Designing a nanobody against a cyanovirin-N domain protein

The target is a Cyanovirin-N domain-containing protein from Strophariaceae.

Target sequence: MDLITCDDINEAPGSLLQPRQAASVCGATCTTHCFTPSGGGPDPNECHVIADALRFDSQNIAPVFQIGNGTSNIVSLTFSSCTSFFLNQASTPLNYCRTDFANVIDFVAPNCQATQNAHGGLCLADDGRWFIQVQHS

Starting nanobody, numbered sequentially along the chain: QVQLAESGGGLVQPGGSLRLSCSASGGFSSILLLGWYRQAPGKQRELVASILGSEIGFTNYADSVKGRFTISRDNVEKRVYLEMNNLKPEDTAVYYCNAFKDLKFYWGQGTQVTVSS

Predicted complex (target, then binder):
């Protein structure tokens, strides 16, 4: 069971100007699906480094980041054995919270490697517009 | 190294049906995401439908095609299909088969679908 929270710096997307047309998915839930083993998954500790970097960037750069819908529809982060990415399938850009991304990584990495004998996994948005994947780099 | 080839496009009257097919080679079993995109003149390429890997099986559809289009994949034949029913003039576009594997997107050459009387 997967839980995603957005921090208190929630940007109210409904009142924003139309030029961006990006929808906010901060705080949206997703469902985790673990992969089956095929050759080793990422070290969850190295995935946690990515999660901590996201939390640091949330406080020091911006709590929200944007994922495009064209050729820039993936945001990917890699540290050592771990690659984590957000893939946008929507027809518009999406805004997501760095702390939500961190929380998903910290859930998927240990739970899809320790408890289900799996090698990474993904968390699929309930409406299918996006997913976050954690995998060996 | 995924090679994609579309077929099934053509000219059809409003209300008609078409079935697009896309053959995929080069490691089909490891392809996480397969789908169909379309691009009408003067518009950005947009997702029409996608289907995740065999264990998940989740399908996603653009709002404009829900209830009319159905995506499916056949892992044995290494194909992905788009069943298009009740076609409308606004469905006119070049339809592209798409695969996502190893952090790379692969595209077919596209097939033209034209809906007009």
């Amino acid at each position: 069971m997967d839980l995603i929270t957005c921090d208190d710096i929630n940007e109210a997307p409904g009142s924003l100007l139309q030029p961006r047309q990006a929808a906010s998915v901060c705080g949206a839930t997703c469902t985790t699906h673990c992969f089956t083993p095929s050759g080793g998954g990422p070290d969850p500790n190295e995935c946690h480094v990515i999660a901590d970097a996201l939390r640091f960037d949330s406080q020091n750069i911006a709590p929200v980041f944007q994922i495009g819908n064209g050729t820039s529809n993936i945001v990917s982060l890699t540290f050592s054995s771990c690659t984590s990415f957000f893939l946008n399938q929507a027809s518009t850009p999406l805004n997501y919270c760095r702390t939500d991304f961190a929380n998903v990584i910290d859930f998927v990495a240990p739970n899809c490697q320790a408890t289900q004998n799996a090698h990474g996994g993904l968390c699929l948005a309930d409406d299918g517009r996006w997913f976050i994947q954690v995998q060996h780099s | 190294q995924v090679q994609l080839a579309e077929s099934g496009g053509g000219l059809v009257q409003p209300g008609g049906s078409l079935r697009l097919s896309c053959s995929a080679s080069g490691g089909f079993s490891s392809i996480l995401l397969l789908g169909w995109y379309r691009q009408a003149p003067g518009k950005q390429r947009e997702l029409v439908a996608s289907i995740l890997g065999s264990e998940i099986g989740f399908t996603n559809y653009a709002d404009s095609v829900k209830g009319r289009f159905t995506i499916s994949r056949d892992n044995v034949e290494k194909r992905v299909y788009l069943e298009m029913n009740n076609l409308k003039p606004e469905d006119t576009a070049v339809y592209y088969c798409n695969a996502f594997k190893d952090l790379k997107f692969y595209w077919g050459q596209g097939t033209q679908v034209t809906v007009s009387s």

All structures and binding effects described here are computed, not measured.

The first variant makes four edits to the binder: Leu32Phe and Leu33Met in CDR1, Ile56Val and Phe58Tyr in CDR2. On the target, Leu32 touches Leu122 and Phe131, Leu33 touches Gln89, Ile56 meets His33 and Leu122, and Phe58 meets Leu124 and Gly128. The mutant should bind far less avidly than the starting design, which remains the incumbent, or best design so far. No reliable placement emerges, and no single edit can be blamed.

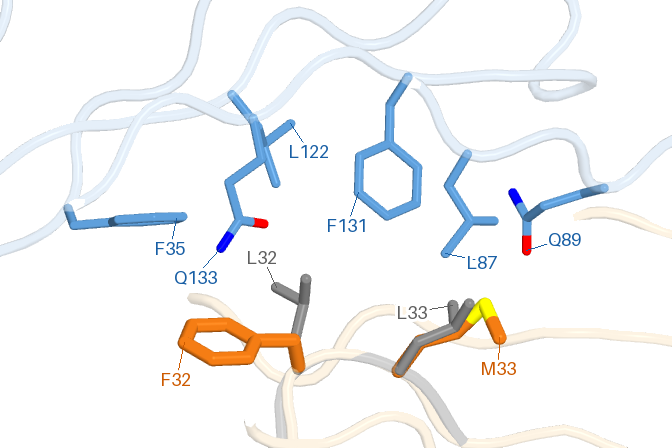
Leu32Phe and Leu33Met laid onto the earlier pose near target Gln89, Leu122 and Phe131, with old side chains gray, new ones orange and target residues blue. The close-ups each come from a single predicted structure, whose polar contacts are dashed; the discussion ignores those that don't recur across predictions.

Leu32Val alone shortens the side chain lying against the target's Leu122 and Phe131. It should make binding tighter, and this variant becomes the incumbent. Valine keeps Phe131 and trades Leu122 for Gln133, so a compact residue may fit this spot more comfortably.

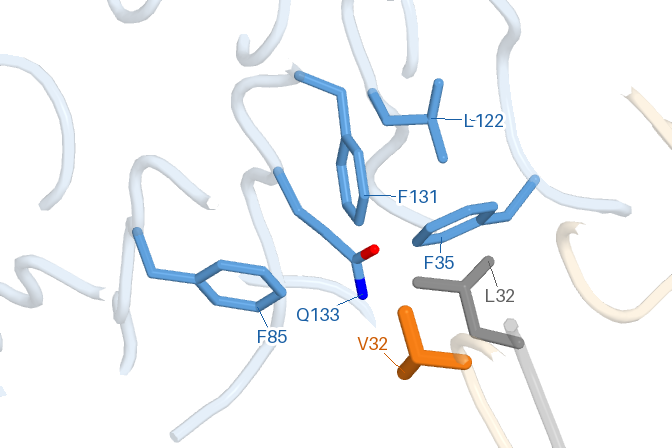
Leu32Val beside target Leu122, Phe131 and Gln133.

Leu33Ile, Ile56Val, Phe58Gln and Leu103Asp come together. Binder Leu33 now touches target Leu87 and Gln89, Ile56 and Phe58 keep their original partners, and Leu103 in CDR3 rests on target Thr83 and Phe85. Predicted affinity is sharply reduced, and the edits are dropped. The complex cannot be modelled with confidence. Polar groups at two hydrophobic contacts are a plausible, unisolated cause.

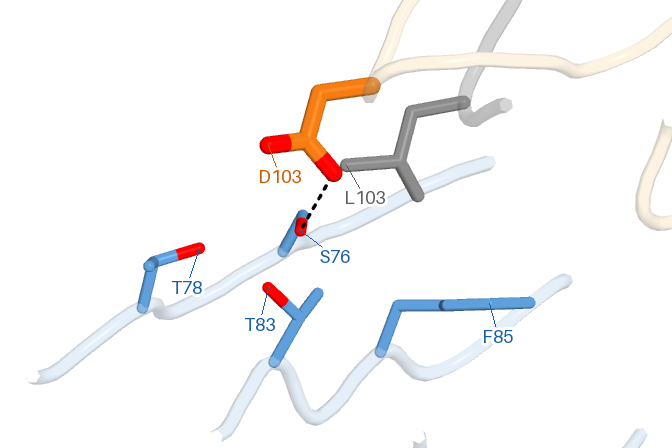
Leu103Asp near target Thr83 and Phe85.

The next variant combines Leu33Phe, Leu52Ile, Ile56Tyr and Leu103Phe. Leu52, in CDR2, lies against target Leu124 and Phe131, and the other three have the partners just described. I'd call the set a heavy loser for predicted binding, so the incumbent stays. With no dependable pose, one can only suspect that three new rings crowd the interface.

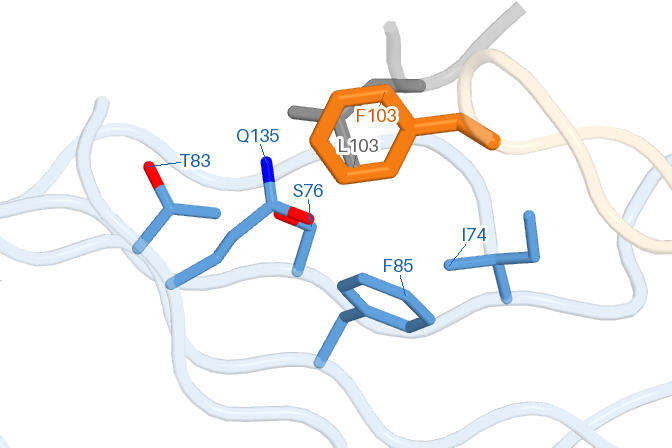
Leu103Phe near target Ile74, Thr83 and Phe85.

Ser50Glu replaces a CDR2 serine that hydrogen-bonds to target Gln89. Upon this edit, the complex is predicted to form much less readily, and serine stays. The model finds no convincing arrangement. Glutamate can accept hydrogen bonds, but is probably too long, or too costly to strip of water, to stand in for a small hydroxyl.

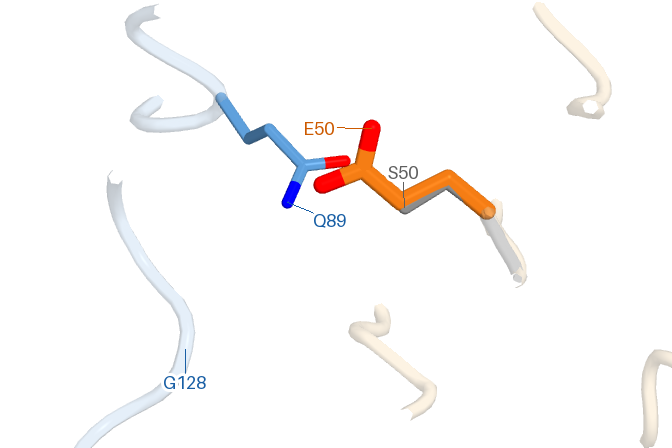
Ser50Glu laid onto the earlier pose near target Gln89 and Gly128.

Phe100Tyr adds a hydroxyl to the CDR3 ring that sits against the target's Ile74, Phe85 and Leu87. The mutant should bind far less avidly than the incumbent and is set aside. Its placement is uncertain, perhaps because these three nonpolar side chains offer the hydroxyl neither room nor a hydrogen-bond partner.

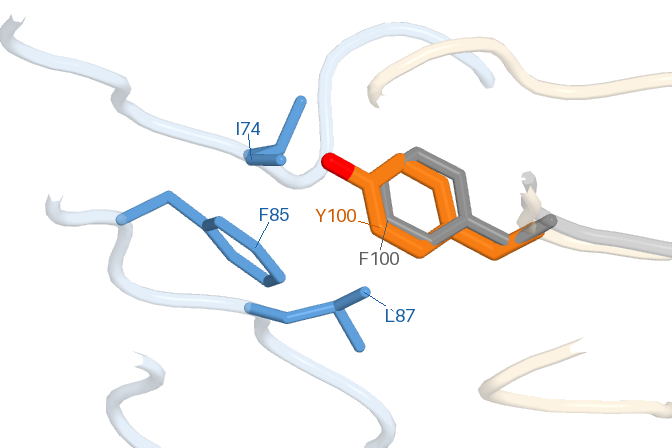
Phe100Tyr beside target Ile74, Phe85 and Leu87.

Another variant brings Val32Asp, Leu52Phe, Leu103Val and Phe105Tyr. On the target, Val32 touches Phe131 and Gln133, Leu52 touches Leu124 and Phe131, Leu103 touches Thr83 and Phe85, and Phe105 in CDR3 touches Asn73 and Ile74. Adding these edits should make binding tighter, and all four enter the incumbent.

The binder shifts on the target. Asp32 hydrogen-bonds to target Gln133, and Tyr105 to target Asn73 while keeping Ile74. Phe52 spans target Leu122, Leu124 and Phe131, and Val103 retains target Phe85. Polar groups paired with amides and broader hydrophobic cover could both help, although no edit can claim the gain alone.

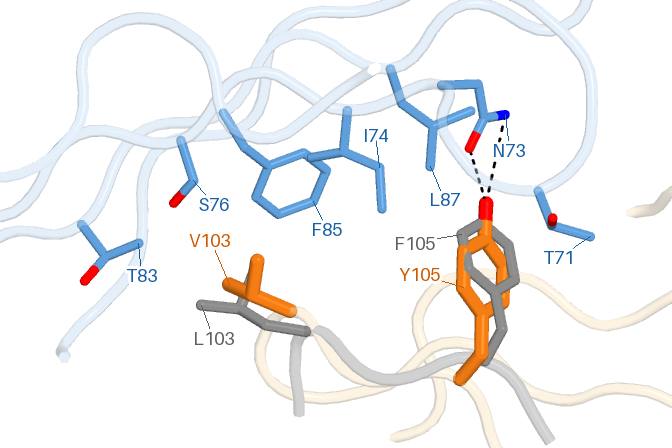
Phe105Tyr and Leu103Val near target Asn73, Ile74 and Phe85.

Ser50Pro, Phe58Trp, Phe100Ser and Tyr105Lys alter, in order, the binder's contacts with target Gln89, with Leu124 and Gly128, with the Ile74, Phe85 and Leu87 patch, and with Asn73 and Ile74. Predicted affinity is greatly reduced, and none is kept. No trustworthy pose results. Removing two rings and the serine hydroxyl at position 50 may take away too many supports at once.

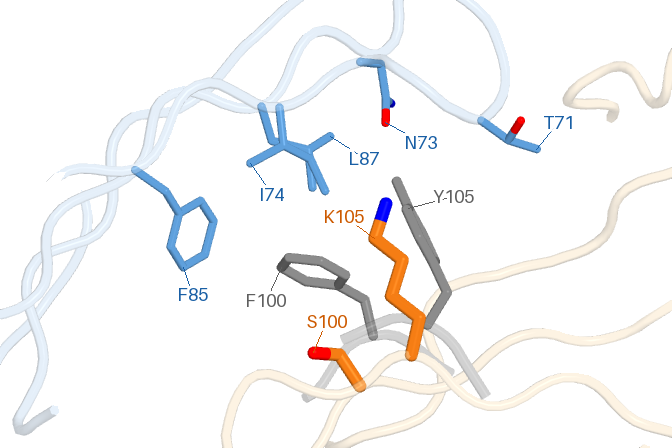
Tyr105Lys and Phe100Ser laid onto the earlier pose near target Asn73, Ile74, Phe85 and Leu87.

Val103Gln changes only the binder residue leaning on target Phe85. I'd expect it to be a big loser for binding, and valine is retained. Glutamine forms a hydrogen bond to target Ser76 but leaves Phe85. A new hydrogen bond need not be a gain: this one apparently fails to repay the lost hydrophobic contact.

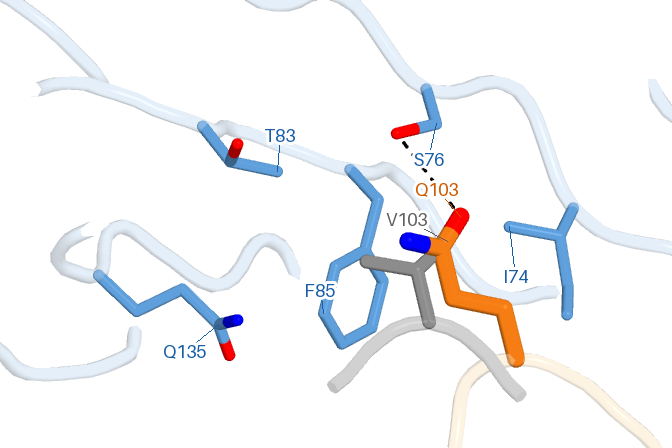
Val103Gln near target Ser76 and Phe85.

Ser50Ile and Phe52Met replace the binder's partner for target Gln89 and its ring over target Leu122, Leu124 and Phe131. The complex is predicted to form far less readily, leaving the incumbent in place. There is no credible pose to inspect. Isoleucine's side chain cannot hydrogen-bond and methionine is more flexible than a ring, so either might contribute.

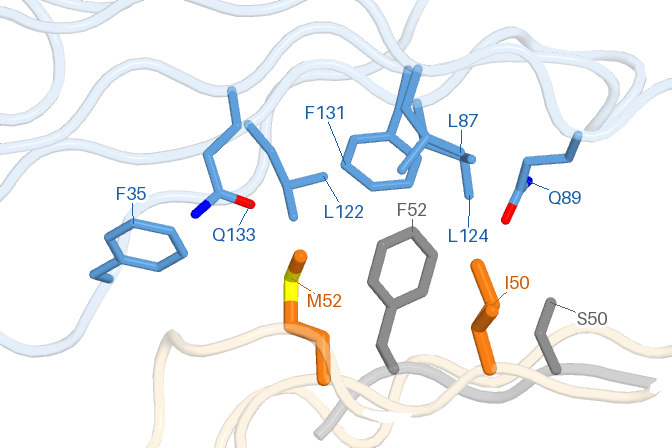
Phe52Met and Ser50Ile near target Gln89, Leu122, Leu124 and Phe131.

Phe100Tyr is tried again, now on the newer incumbent, where the ring still touches target Ile74, Phe85 and Leu87. The mutant should bind much less avidly, and it is discarded. Again the binder finds no clear position. The same result in two backgrounds strengthens the inference that this patch disfavors a hydroxyl.

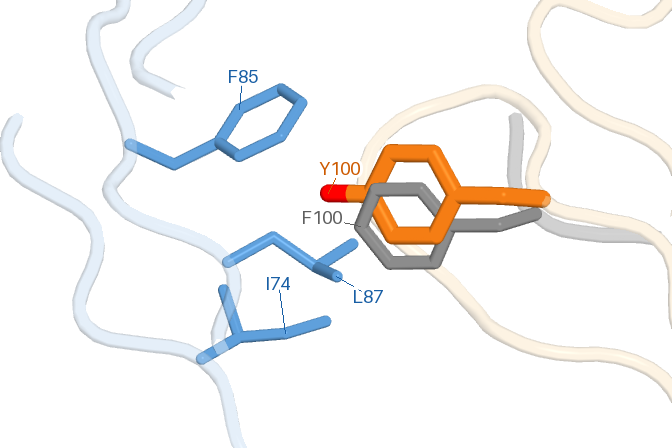
Phe100Tyr in the newer background, beside target Ile74, Phe85 and Leu87.

Leu33Asn, Ile56Val, Phe58Trp and Phe100Leu follow. Binder Leu33 now rests on target Leu87 and Phe131, Ile56 on His33 and Leu122, Phe58 on Leu124 and Gly128, and Phe100 on its usual patch. These edits should make binding weaker, so they are not carried forward.

In a shifted pose, Asn33 only grazes target Phe131 and Val56 has no lasting contact. Trp58 moves to target His33, Cys34 and Phe35, hydrogen-bonding to the histidine, while Leu100 keeps Phe85 and Leu87. Binder Tyr105 leaves target Asn73 and Ile74 for Leu87. New contacts, including a hydrogen bond from binder Asn60 to the target's Gly128 backbone, seemingly do not cover the losses.

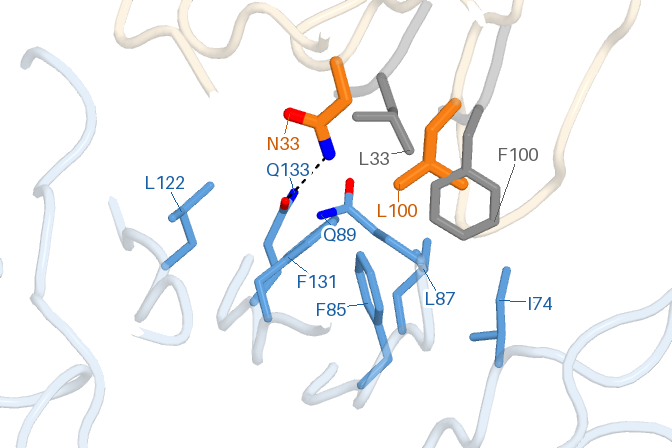
Phe100Leu and Leu33Asn near target Phe85, Leu87 and Phe131.

Leu33Met by itself changes the binder residue touching target Leu87 and Phe131. Predicted affinity is reduced, and leucine stays. Methionine keeps both partners and adds target Gln89, so the contacts do not explain the decline. Immobilizing a more flexible side chain may carry a cost.

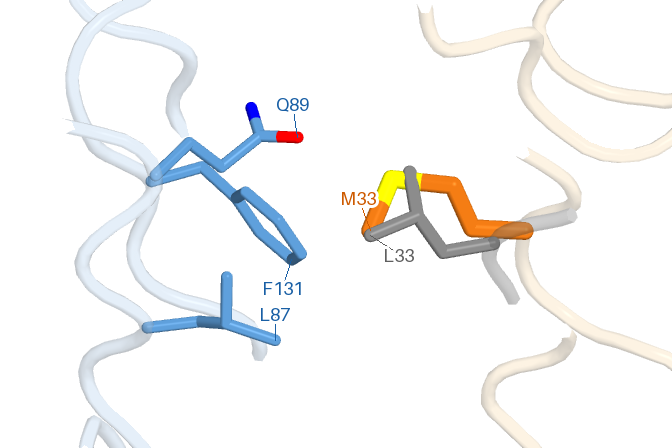
Leu33Met beside target Leu87, Gln89 and Phe131.

Glu55Asp shortens an acidic CDR2 residue that has no persistent contact with the target. I'd call it a predicted winner for binding, and it joins the incumbent. Aspartate makes no steady contact either, so the contacts offer no explanation. An effect on the loop's shape is one possibility.

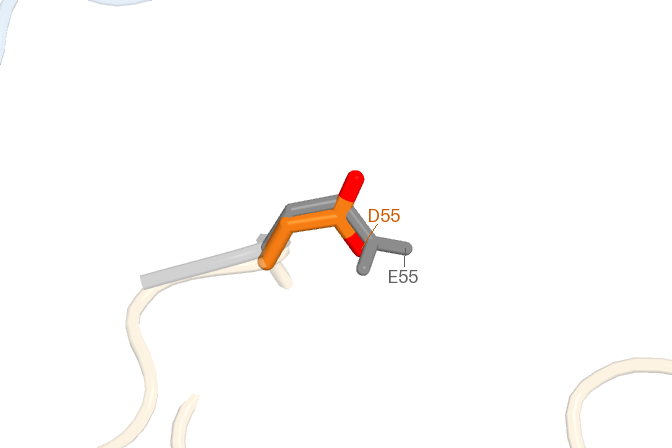
Glu55Asp, with no target residue close enough to draw.

Tyr105Leu removes the binder ring that touches target Asn73 and Ile74 and hydrogen-bonds to the former. The complex is expected to form much less readily, and tyrosine is kept. Leucine holds only Ile74, and the binder moves. Its Ile56 and Phe58 pick up target Phe35 and His33, respectively, but Phe58 loses Gly128 and framework Tyr37 loses Thr71. The tyrosine probably helps set the orientation of the whole nanobody.

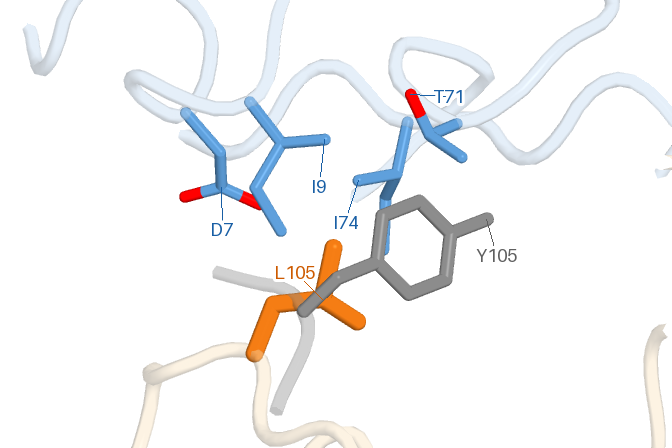
Tyr105Leu near target Thr71 and Ile74, with the old binder laid onto the new pose.

Ser29Asp and Phe100Leu pair a CDR1 position that lacks steady target contact with the ring on target Ile74, Phe85 and Leu87. The mutant should bind more avidly and becomes the incumbent. Asp29 stays clear of the target and Leu100 touches only Phe85, so added contact at these positions is not the reason. Phe100Leu also appeared in a variant predicted to be weaker, and neither edit is tested alone. Still, position 100 evidently need not be aromatic.

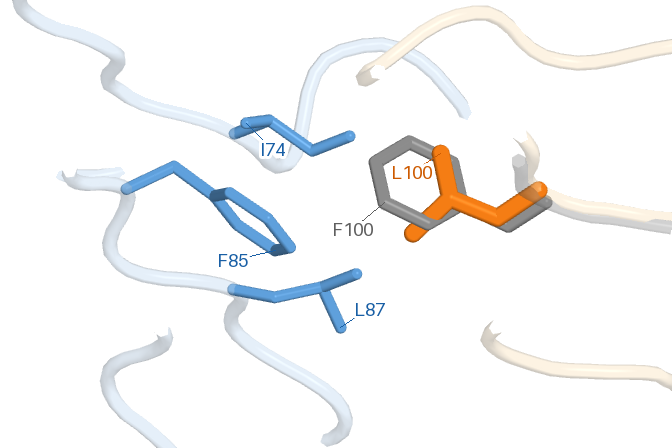
Phe100Leu beside target Ile74, Phe85 and Leu87.

Phe52Leu, Ser54Gly, Leu100Phe and Tyr105Phe make up the next variant. On the target, Phe52 covers Leu122, Leu124 and Phe131, Ser54 brushes Phe35, Leu100 touches Phe85, and Tyr105 holds Asn73 and Ile74. These edits should make binding much weaker, and they are rejected.

Leu52 keeps all three partners, Gly54 has none, and Phe100 regains target Ile74 and Leu87. Phe105, unable to make the hydrogen bond, only skims target Asn73 and Leu87. Binder Tyr37 again loses target Thr71, and Val103 loses Phe85. The resemblance to Tyr105Leu points toward position 105, though the other edits may share the blame.

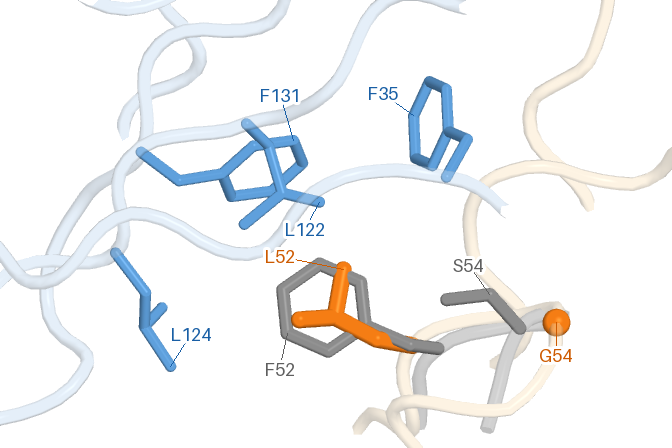
Phe52Leu and Ser54Gly near target Phe35, Leu122, Leu124 and Phe131.

The best design overall is therefore the incumbent carrying Ser29Asp, Leu32Asp, Leu52Phe, Glu55Asp, Phe100Leu, Leu103Val and Phe105Tyr relative to the start. It is predicted to bind far better than the starting nanobody, with a confidently modelled interface.

Final sequence: QVQLAESGGGLVQPGGSLRLSCSASGGFDSIDLLGWYRQAPGKQRELVASIFGSDIGFTNYADSVKGRFTISRDNVEKRVYLEMNNLKPEDTAVYYCNALKDVKYYWGQGTQVTVSS

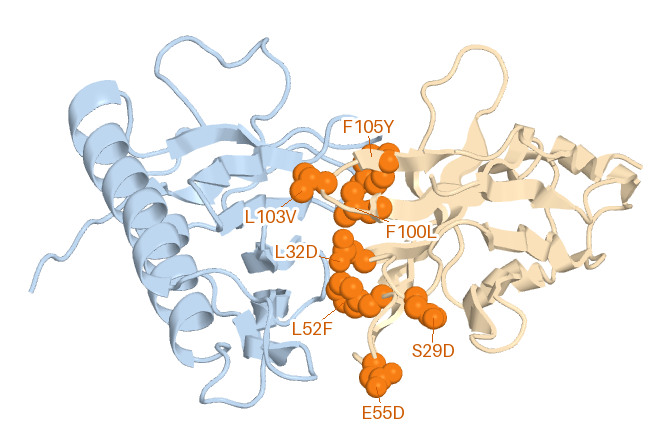
The final complex, with the target pale blue, the binder pale orange and side chains that differ from the start as orange spheres.

The predictions favor a binder that covers two hydrophobic areas on the target's strands. Around target Phe85, they favor leucine or phenylalanine at binder position 100 and a modest aliphatic residue such as valine at 103. Across target Leu87, Leu122, Leu124 and Phe131, the favored set is binder Leu33, Phe52, Ile56 and Phe58, though only position 33 was varied alone.

Three target amides take hydrogen bonds: Gln89 from binder Ser50, Asn73 from Tyr105 and Gln133 from Asp32, where a compact valine also serves. Framework Tyr37, Arg45 and Trp107 add contact with target Thr71, and Leu47 and Asn60 with target Gln89. Away from the interface, aspartate is preferred to glutamate at binder position 55.

The predictions argue against polar side chains at binder positions 100 and 103, against replacing Ser50 or Leu33, and against giving up Tyr105 once it is paired with target Asn73. They also caution against choosing an edit merely because it adds a contact.